# Swapping side chains on a nanobody against a YdhG-like protein

The starting design is a nanobody modelled against a YdhG-like domain-containing protein from Flavobacteriaceae. Every structure and binding effect here is computed, with no laboratory measurement behind it.

Target sequence: MNPAENYILLKPEPYKSLLLDLQVLIEHTVPEAVLLYKWHLPFYYLNGKMFCFLNFRKTFVELSFPKGILLDDPNNQLTAGENRKNLCSLRYYNVEDIDTEIVIGFLKQLKNKL

Starting nanobody: QVQLVETGGGSVQAGDSLTLSCAASERISNLIVMGWYRQVPGKEREPVAALLVSIGSTNYADSVEGRFTISRDNAKNTMYLRMSSLKPEDTAVYYCAAEGVDTSGTDYEYWGQGTQVTVSS

Predicted structure:
Amino acid sequence: MNPAENYILLKPEPYKSLLLDLQVLIEHTVPEAVLLYKWHLPFYYLNGKMFCFLNFRKTFVELSFPKGILLDDPNNQLTAGENRKNLCSLRYYNVEDIDTEIVIGFLKQLKNKL
Amino acid sequence: QVQLVETGGGSVQAGDSLTLSCAASERISNLIVMGWYRQVPGKEREPVAALLVSIGSTNYADSVEGRFTISRDNAKNTMYLRMSSLKPEDTAVYYCAAEGVDTSGTDYEYWGQGTQVTVSS
Repeated sequence: MNPAENYILLKPEPYKSLLLDLQVLIEHTVPEAVLLYKWHLPFYYLNGKMFCFLNFRKTFVELSFPKGILLDDPNNQLTAGENRKNLCSLRYYNVEDIDTEIVIGFLKQLKNKL
Repeated sequence: QVQLVETGGGSVQAGDSLTLSCAASERISNLIVMGWYRQVPGKEREPVAALLVSIGSTNYADSVEGRFTISRDNAKNTMYLRMSSLKPEDTAVYYCAAEGVDTSGTDYEYWGQGTQVTVSS
């Protein structure tokens, strides 16, 4: 079993469902991305480069983009990380919070810019 | 070229504490994550602790949770691993590592040379 998938399956609800839904969106939209378990988290690499990763933050789930500065975000959907220059994230507290079109849009945008 | 140098390893007795340091030769641009791995001879290197510096969160292996604490001093380009309540099974070579991204999208990964920690019963 891939340890990254085990990380997801061991999380309590609603966070397990949030992570699974995001995993499906990522893998459907960017099927060539490779899921690795690095730094105790599910990291997706595209052509050997960091693409995105999933993180359980106790009360929410994050989909983080290490190169998020490359993303156009006219509706301010992304939250900036502590590294003010690059990383941005999407945060979700409940399963109904995931907007499929927003997630797919950022994934495609990043794929095209890498 | 960034170099990572671990210090603070040594021999201690079970129950003791030890603090490892990992100094970077220069500031690492666009750093995403830093952390510690360890390796027992004949086994694969395993992750111990990670600091996701870009988002300010930490992750620990189950075997060290509650006993080890990772921290960072940005002014000194130095990361620390405070290890308390050490056990003989914590005996290993400890490596610090860092992974970051470039503004052009080229990623980089740095590893230290390792420092030995030996815990006697």

Numbering runs sequentially along each chain, without an antibody scheme. Binder Val33, Tyr37, Ala50 and Ala97 surround Trp39 in a target loop. CDR2 lies against target Leu41, Phe53 and Leu87, while CDR3 reaches target Lys38, Met50 and Lys67. Each mutant is built from the running best and compared with it.

## L31F and G56F

Problem: Binder Leu31 grazes target Asn83, and Gly56 grazes target Glu82. What happens if both become phenylalanine?

Solution: Predicted affinity falls. Phe56 packs against target Glu82, but Phe31 finds no lasting partner. Binder Asn30 loses its hydrogen bond to target Asn86, which may outweigh the added packing.

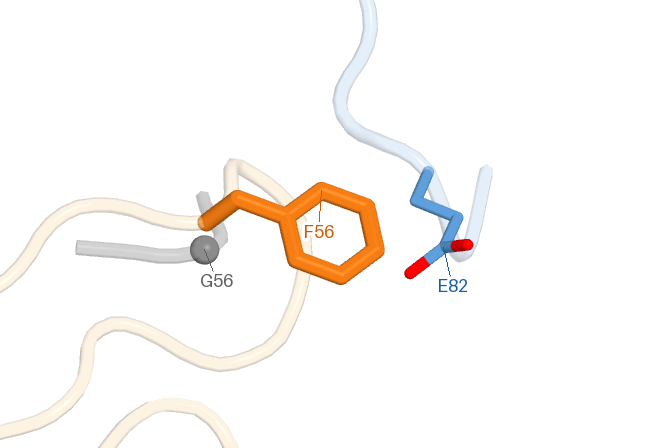
G56F beside target Glu82, with the old side chain gray, the new one orange and target residues blue. In every panel, a dashed line is a polar contact in that particular model; the text counts only contacts that most of the models share.

## V33A and G105A

Problem: Binder Val33 rests on target Trp39, and Gly105 brushes target Lys49. How do two alanines fare?

Solution: The mutant ranks higher and becomes the running best, carrying both swaps forward. Ala33 still meets target Trp39, while Ala105 packs on target Leu70 and forms a backbone hydrogen bond with Lys67. Binder Ile32 gains target Phe43. Either alanine may improve the fit.

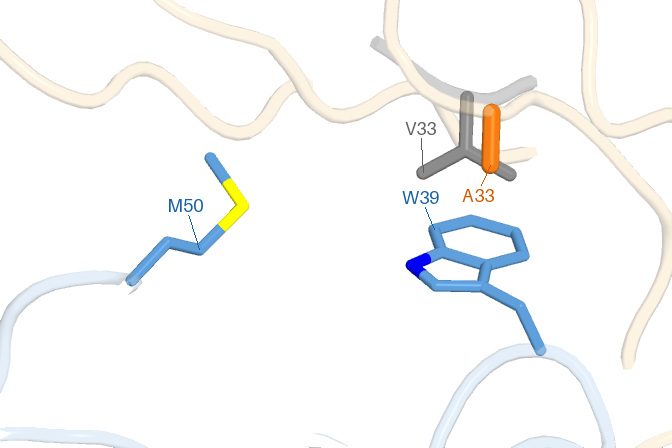
V33A with target Trp39 and Met50.

## M34F and D107Y

Problem: Binder Met34 skims target Trp39. Asp107 packs on target Lys49 and Met50, hydrogen-bonds to the Met50 backbone and salt-bridges Lys67. What do aromatic replacements do?

Solution: Predicted affinity falls sharply. Phe34 remains peripheral. Tyr107 keeps the packing and hydrogen bond, but its neutral ring cannot form the salt bridge, a likely cost.

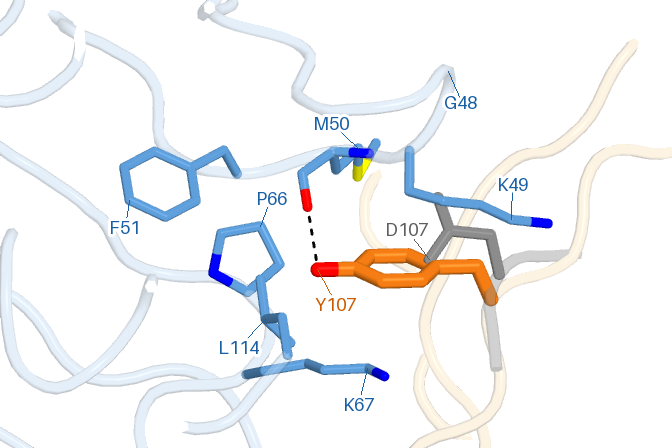
D107Y among target Lys49, Met50 and Lys67.

## V53H and S54W

Problem: Binder Val53 has no regular partner, and Ser54 lightly touches target Gly81, Glu82 and Leu87. What follows from enlarging both?

Solution: The mutant ranks much lower. His53 stays unengaged, while Trp54 packs on target Asn83 and Leu87 and bonds backbone to backbone with Glu82. Binder Ile32 and Ile55 lose packing, so the bulk may unsettle the fit.

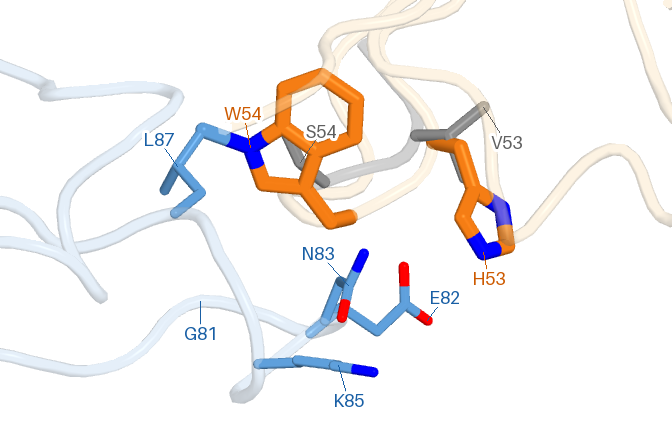
S54W and V53H near target Glu82, Asn83 and Leu87.

## L31F and E99K

Problem: Binder Leu31 has no stable contact. Glu99 salt-bridges target Lys38, hydrogen-bonds to Trp39 and Tyr45, and packs on Trp39 and Met50. How does the complex respond to phenylalanine and lysine, respectively?

Solution: The predicted effect is strongly negative, and no reliable pose emerges. Lysine would put a positive charge beside target Lys38, probably turning attraction into repulsion.

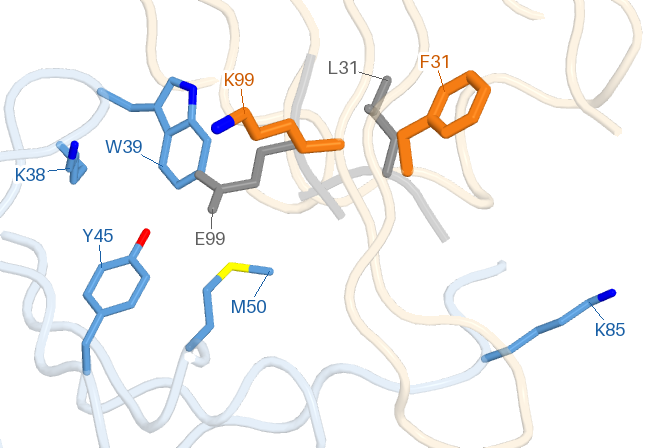
E99K and L31F with target Lys38, Trp39, Tyr45 and Lys85.

## I32V and G100R

Problem: Binder Ile32 lies against target Phe43, Met50, Pro66 and Leu87, while Gly100 grazes Met50. What if the first shrinks and the second grows?

Solution: The pair is predicted to destabilize the complex. Val32 retains only target Met50, and Arg100 finds no consistent partner. Valine may be too short to fill this hydrophobic patch.

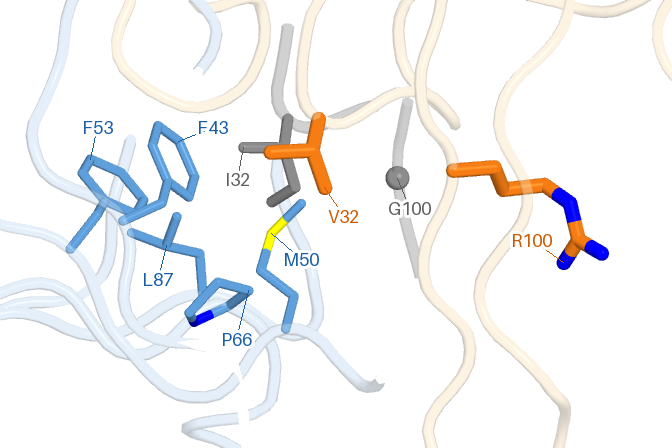
I32V and G100R by target Phe43, Met50, Pro66 and Leu87.

## S54L and E99R

Problem: Binder Ser54 brushes target Leu87, and Glu99 pairs with target Lys38. Where do leucine and arginine leave the design?

Solution: It ranks far lower, with its placement uncertain. Arginine, like lysine, reverses the charge facing target Lys38, though Leu54 may contribute too.

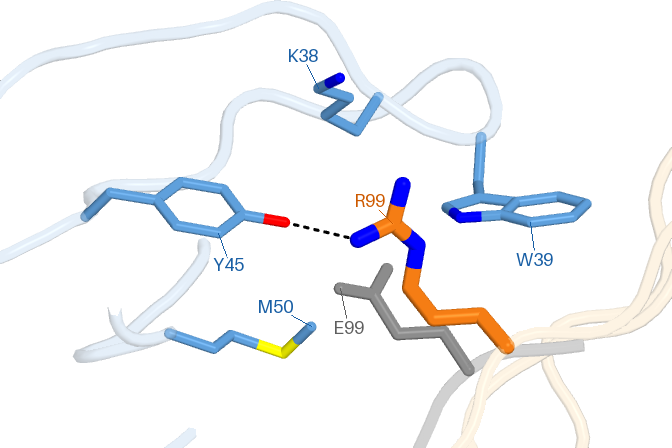
E99R with target Lys38, Trp39, Tyr45 and Met50.

## N30D and E99K

Problem: Binder Asn30 now only skims target Lys85 and Asn86, while Glu99 bridges to target Lys38. What comes of an acid at 30 and a base at 99?

Solution: Predicted affinity falls steeply, and the pose cannot be trusted. An acid elsewhere apparently does not make up for losing Glu99.

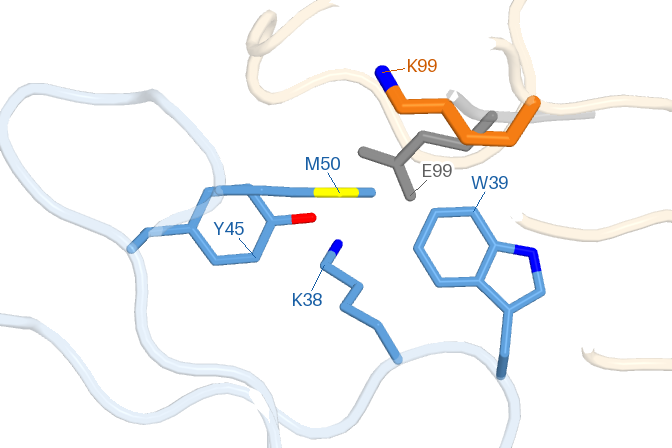
E99K beside target Lys38, Trp39 and Tyr45.

## I55R and E99A

Problem: Binder Ile55 packs on target Arg57 and shares a backbone hydrogen bond with it. Glu99 engages target Lys38, Trp39, Tyr45 and Met50. What do arginine and alanine change?

Solution: The mutant ranks much lower and has no dependable pose. Alanine removes Glu99's polar bonds without reversing the charge, so their loss may be enough, although Arg55 could also repel target Arg57.

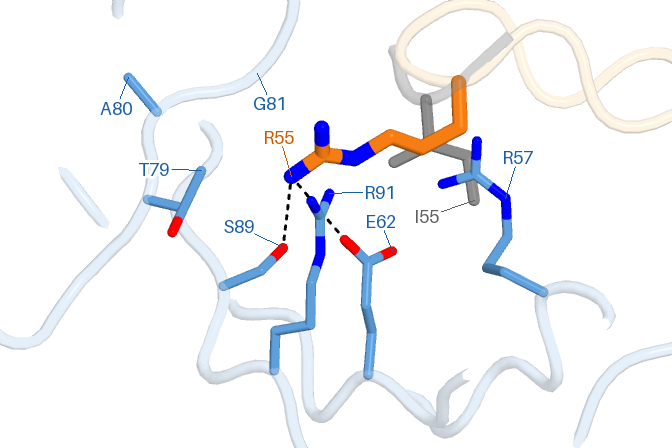
I55R near target Arg57, Glu62 and Arg91.

## I55Y and D102G

Problem: Binder Ile55 leans on target Arg57, and Asp102 makes a backbone hydrogen bond with target Asn86. How do tyrosine and glycine compare?

Solution: The predicted effect is negative. Tyr55 packs on target Arg57, Glu62 and Leu87 and hydrogen-bonds to Glu62, Ser64 and Ser89. Gly102 loses the Asn86 bond, and binder Ile32 leaves target Phe43. With such gains and losses, the contacts leave the result unexplained.

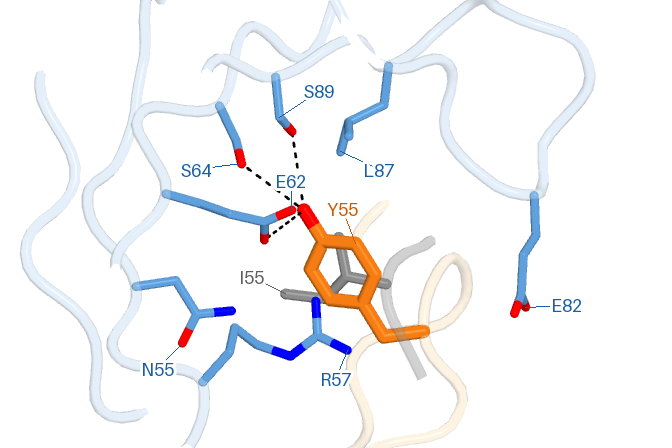
I55Y among target Arg57, Glu62, Ser64 and Ser89.

## S54I and G56A

Problem: Binder Ser54 sits lightly against target Glu82 and Leu87, and Gly56 has no persistent contact. What does extra hydrocarbon at both do?

Solution: Predicted affinity falls a long way. Ile54 packs on target Arg84 and Leu87, and Ala56 stays unengaged. The contacts show no cause, but a branched side chain or the loss of glycine could strain CDR2.

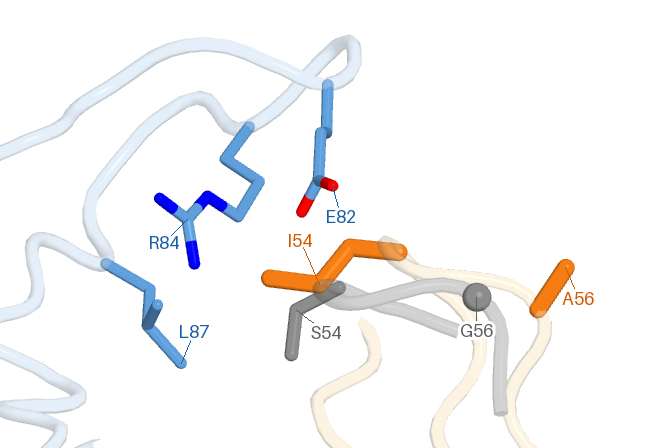
S54I and G56A near target Glu82, Arg84 and Leu87.

## S54A and D107G

Problem: Binder Ser54 grazes target Leu87, while Asp107 holds target Lys49, Met50 and Lys67. What happens when both are trimmed?

Solution: The mutant ranks lower. Ala54 packs on target Leu87 and bonds to the Glu82 backbone, but Gly107 keeps no contacts. Binder Asp102 takes over the bridge to target Lys67, perhaps softening the loss.

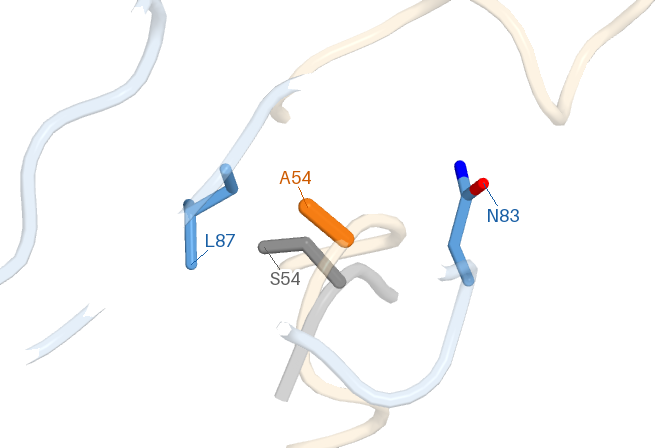
S54A with target Asn83 and Leu87.

## A33R and A105S

Problem: Binder Ala33 touches target Trp39, and Ala105 contacts target Lys67 and Leu70. What is the effect of making both polar?

Solution: The swaps are predicted to destabilize the complex, and the pose shifts. Arg33 packs on target Met50 instead, Ser105 only brushes target Lys49, and binder Tyr37 loses target Trp39. Arginine is probably too long for the space beside that ring.

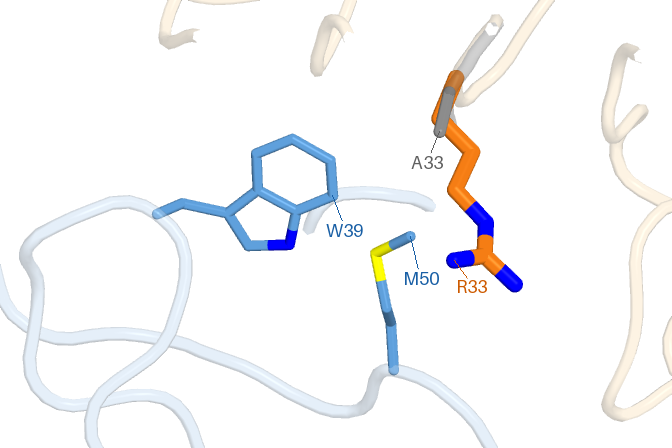
A33R with target Trp39 and Met50, the old binder laid onto the new pose.

## M34F and D102H

Problem: Binder Met34 skims target Trp39, and Asp102 shares a backbone hydrogen bond with target Asn86. How do rings at both positions fare?

Solution: Predicted affinity is essentially unchanged, and the running best stays. Phe34 still skims target Trp39, and His102 just reaches target Lys67. Both seem tolerated, pointing to D107Y as the costly partner of M34F earlier.

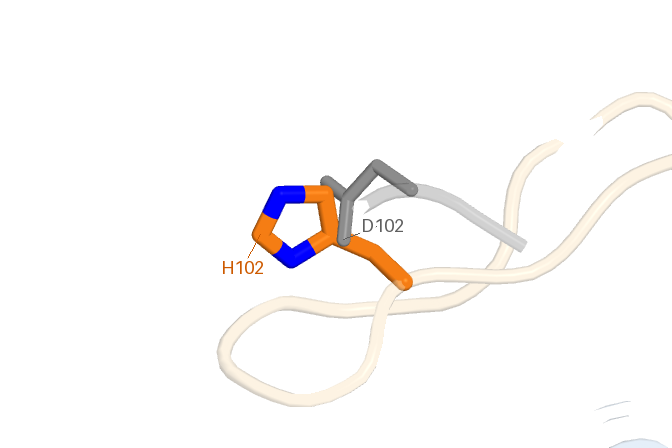
D102H, with no target residue near enough to draw.

## E99F and D107A

Problem: Binder Glu99 and Asp107 salt-bridge target Lys38 and Lys67, respectively. What if both become nonpolar?

Solution: The predicted effect is severely negative, leaving no credible pose. Neither replacement can pair with a lysine, which probably deprives CDR3 of its anchors.

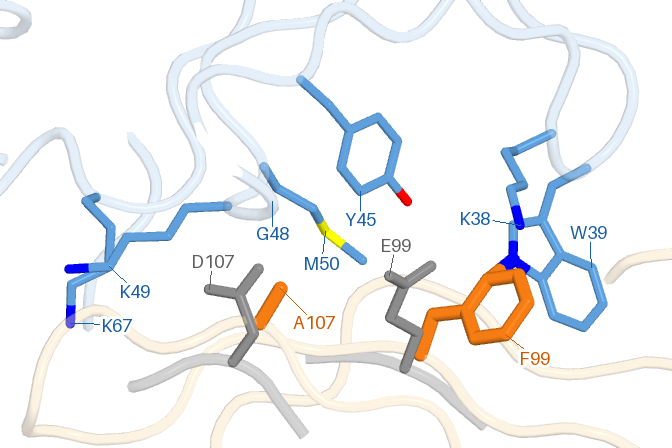
E99F and D107A with target Lys38, Trp39, Met50 and Lys67.

## G100M and E109L

Problem: Binder Gly100 grazes target Met50, and Glu109 salt-bridges target Lys38. What do hydrophobic side chains bring?

Solution: The mutant ranks lower. Met100 finds no lasting contact, and Leu109 packs on target Trp39, seemingly a poor exchange for the salt bridge.

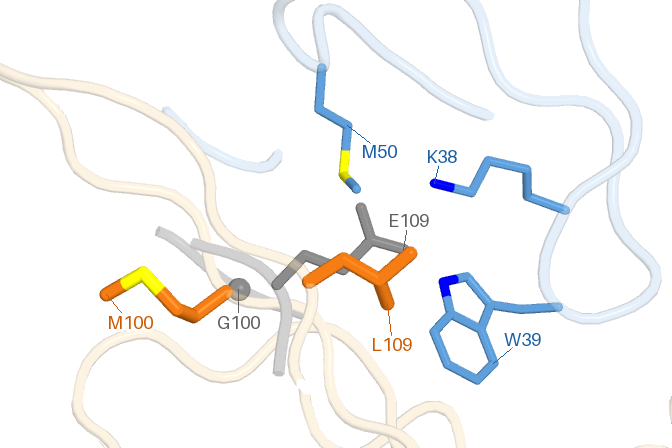
E109L and G100M near target Lys38, Trp39 and Met50.

## S54A and S57N

Problem: Binder Ser54 brushes target Gly81, Glu82 and Leu87, and Ser57 brushes target Asn55 and Arg57. What do alanine and asparagine do?

Solution: Predicted affinity rises, and both swaps enter the running best. Ala54 packs on target Leu87, Asn57 stays in light contact, and binder Asn59 gains a hydrogen bond to the target Trp39 backbone. A methyl may suit the leucine without crowding it, though neither swap is tested alone.

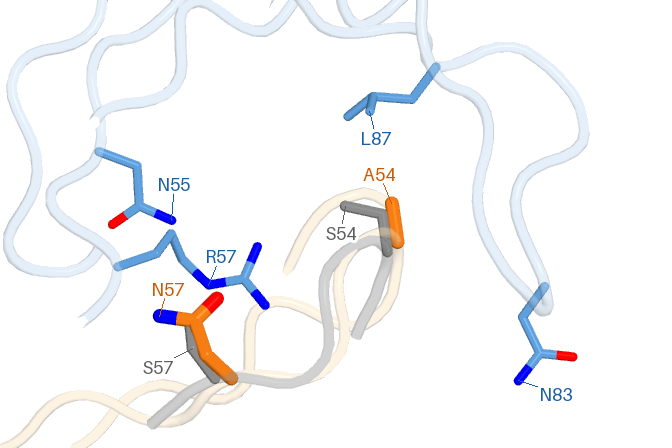
S54A and S57N with target Asn55, Arg57 and Leu87.

## V101I and E109A

Problem: Binder Val101 packs on target Met50, Pro66 and Lys67, while Glu109 pairs with target Lys38. What if one lengthens and the other shortens?

Solution: The mutant ranks far lower. Ile101 trades target Met50 for Asn86, Ala109 forfeits the salt bridge, and binder Asp107 loses its bond to the target Met50 backbone. CDR3 may be loosened at several points.

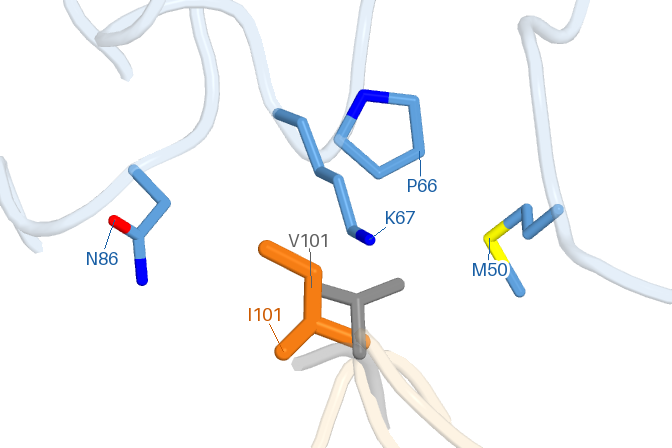
V101I among target Met50, Pro66, Lys67 and Asn86.

## The overall best and what the target favors

The best design carries V33A, S54A, S57N and G105A. It ranks far above the start, with a confidently predicted interface.

Final nanobody: QVQLVETGGGSVQAGDSLTLSCAASERISNLIAMGWYRQVPGKEREPVAALLVAIGNTNYADSVEGRFTISRDNAKNTMYLRMSSLKPEDTAVYYCAAEGVDTSATDYEYWGQGTQVTVSS

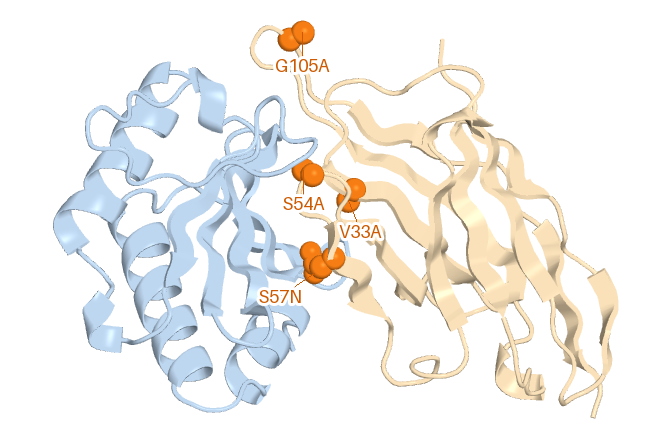
The whole final complex, with the target pale blue, the binder pale orange and side chains that differ from the start as orange spheres.

Because swaps come in pairs, lessons about single positions are inferences. The predictions favor acids facing the target's lysines: binder Glu99 and Glu109 at Lys38, and Asp107 at Lys67. Glu99 looks the most critical, since every mutant replacing it lacks a reliable pose.

Target Trp39 is best cradled by binder Ala33, Tyr37, Ala50, Leu52 and Ala97, with Asn59 bonding to its backbone. Target Met50 and Pro66 suit the medium-sized hydrophobic side chains of binder Ile32 and Val101, and target Leu87 suits binder Ala54 and Ile55.

The predictions favor keeping binder positions 33, 54 and 105 small, and argue against bulk at 54 or 100 and against trading any of the three acids for extra packing.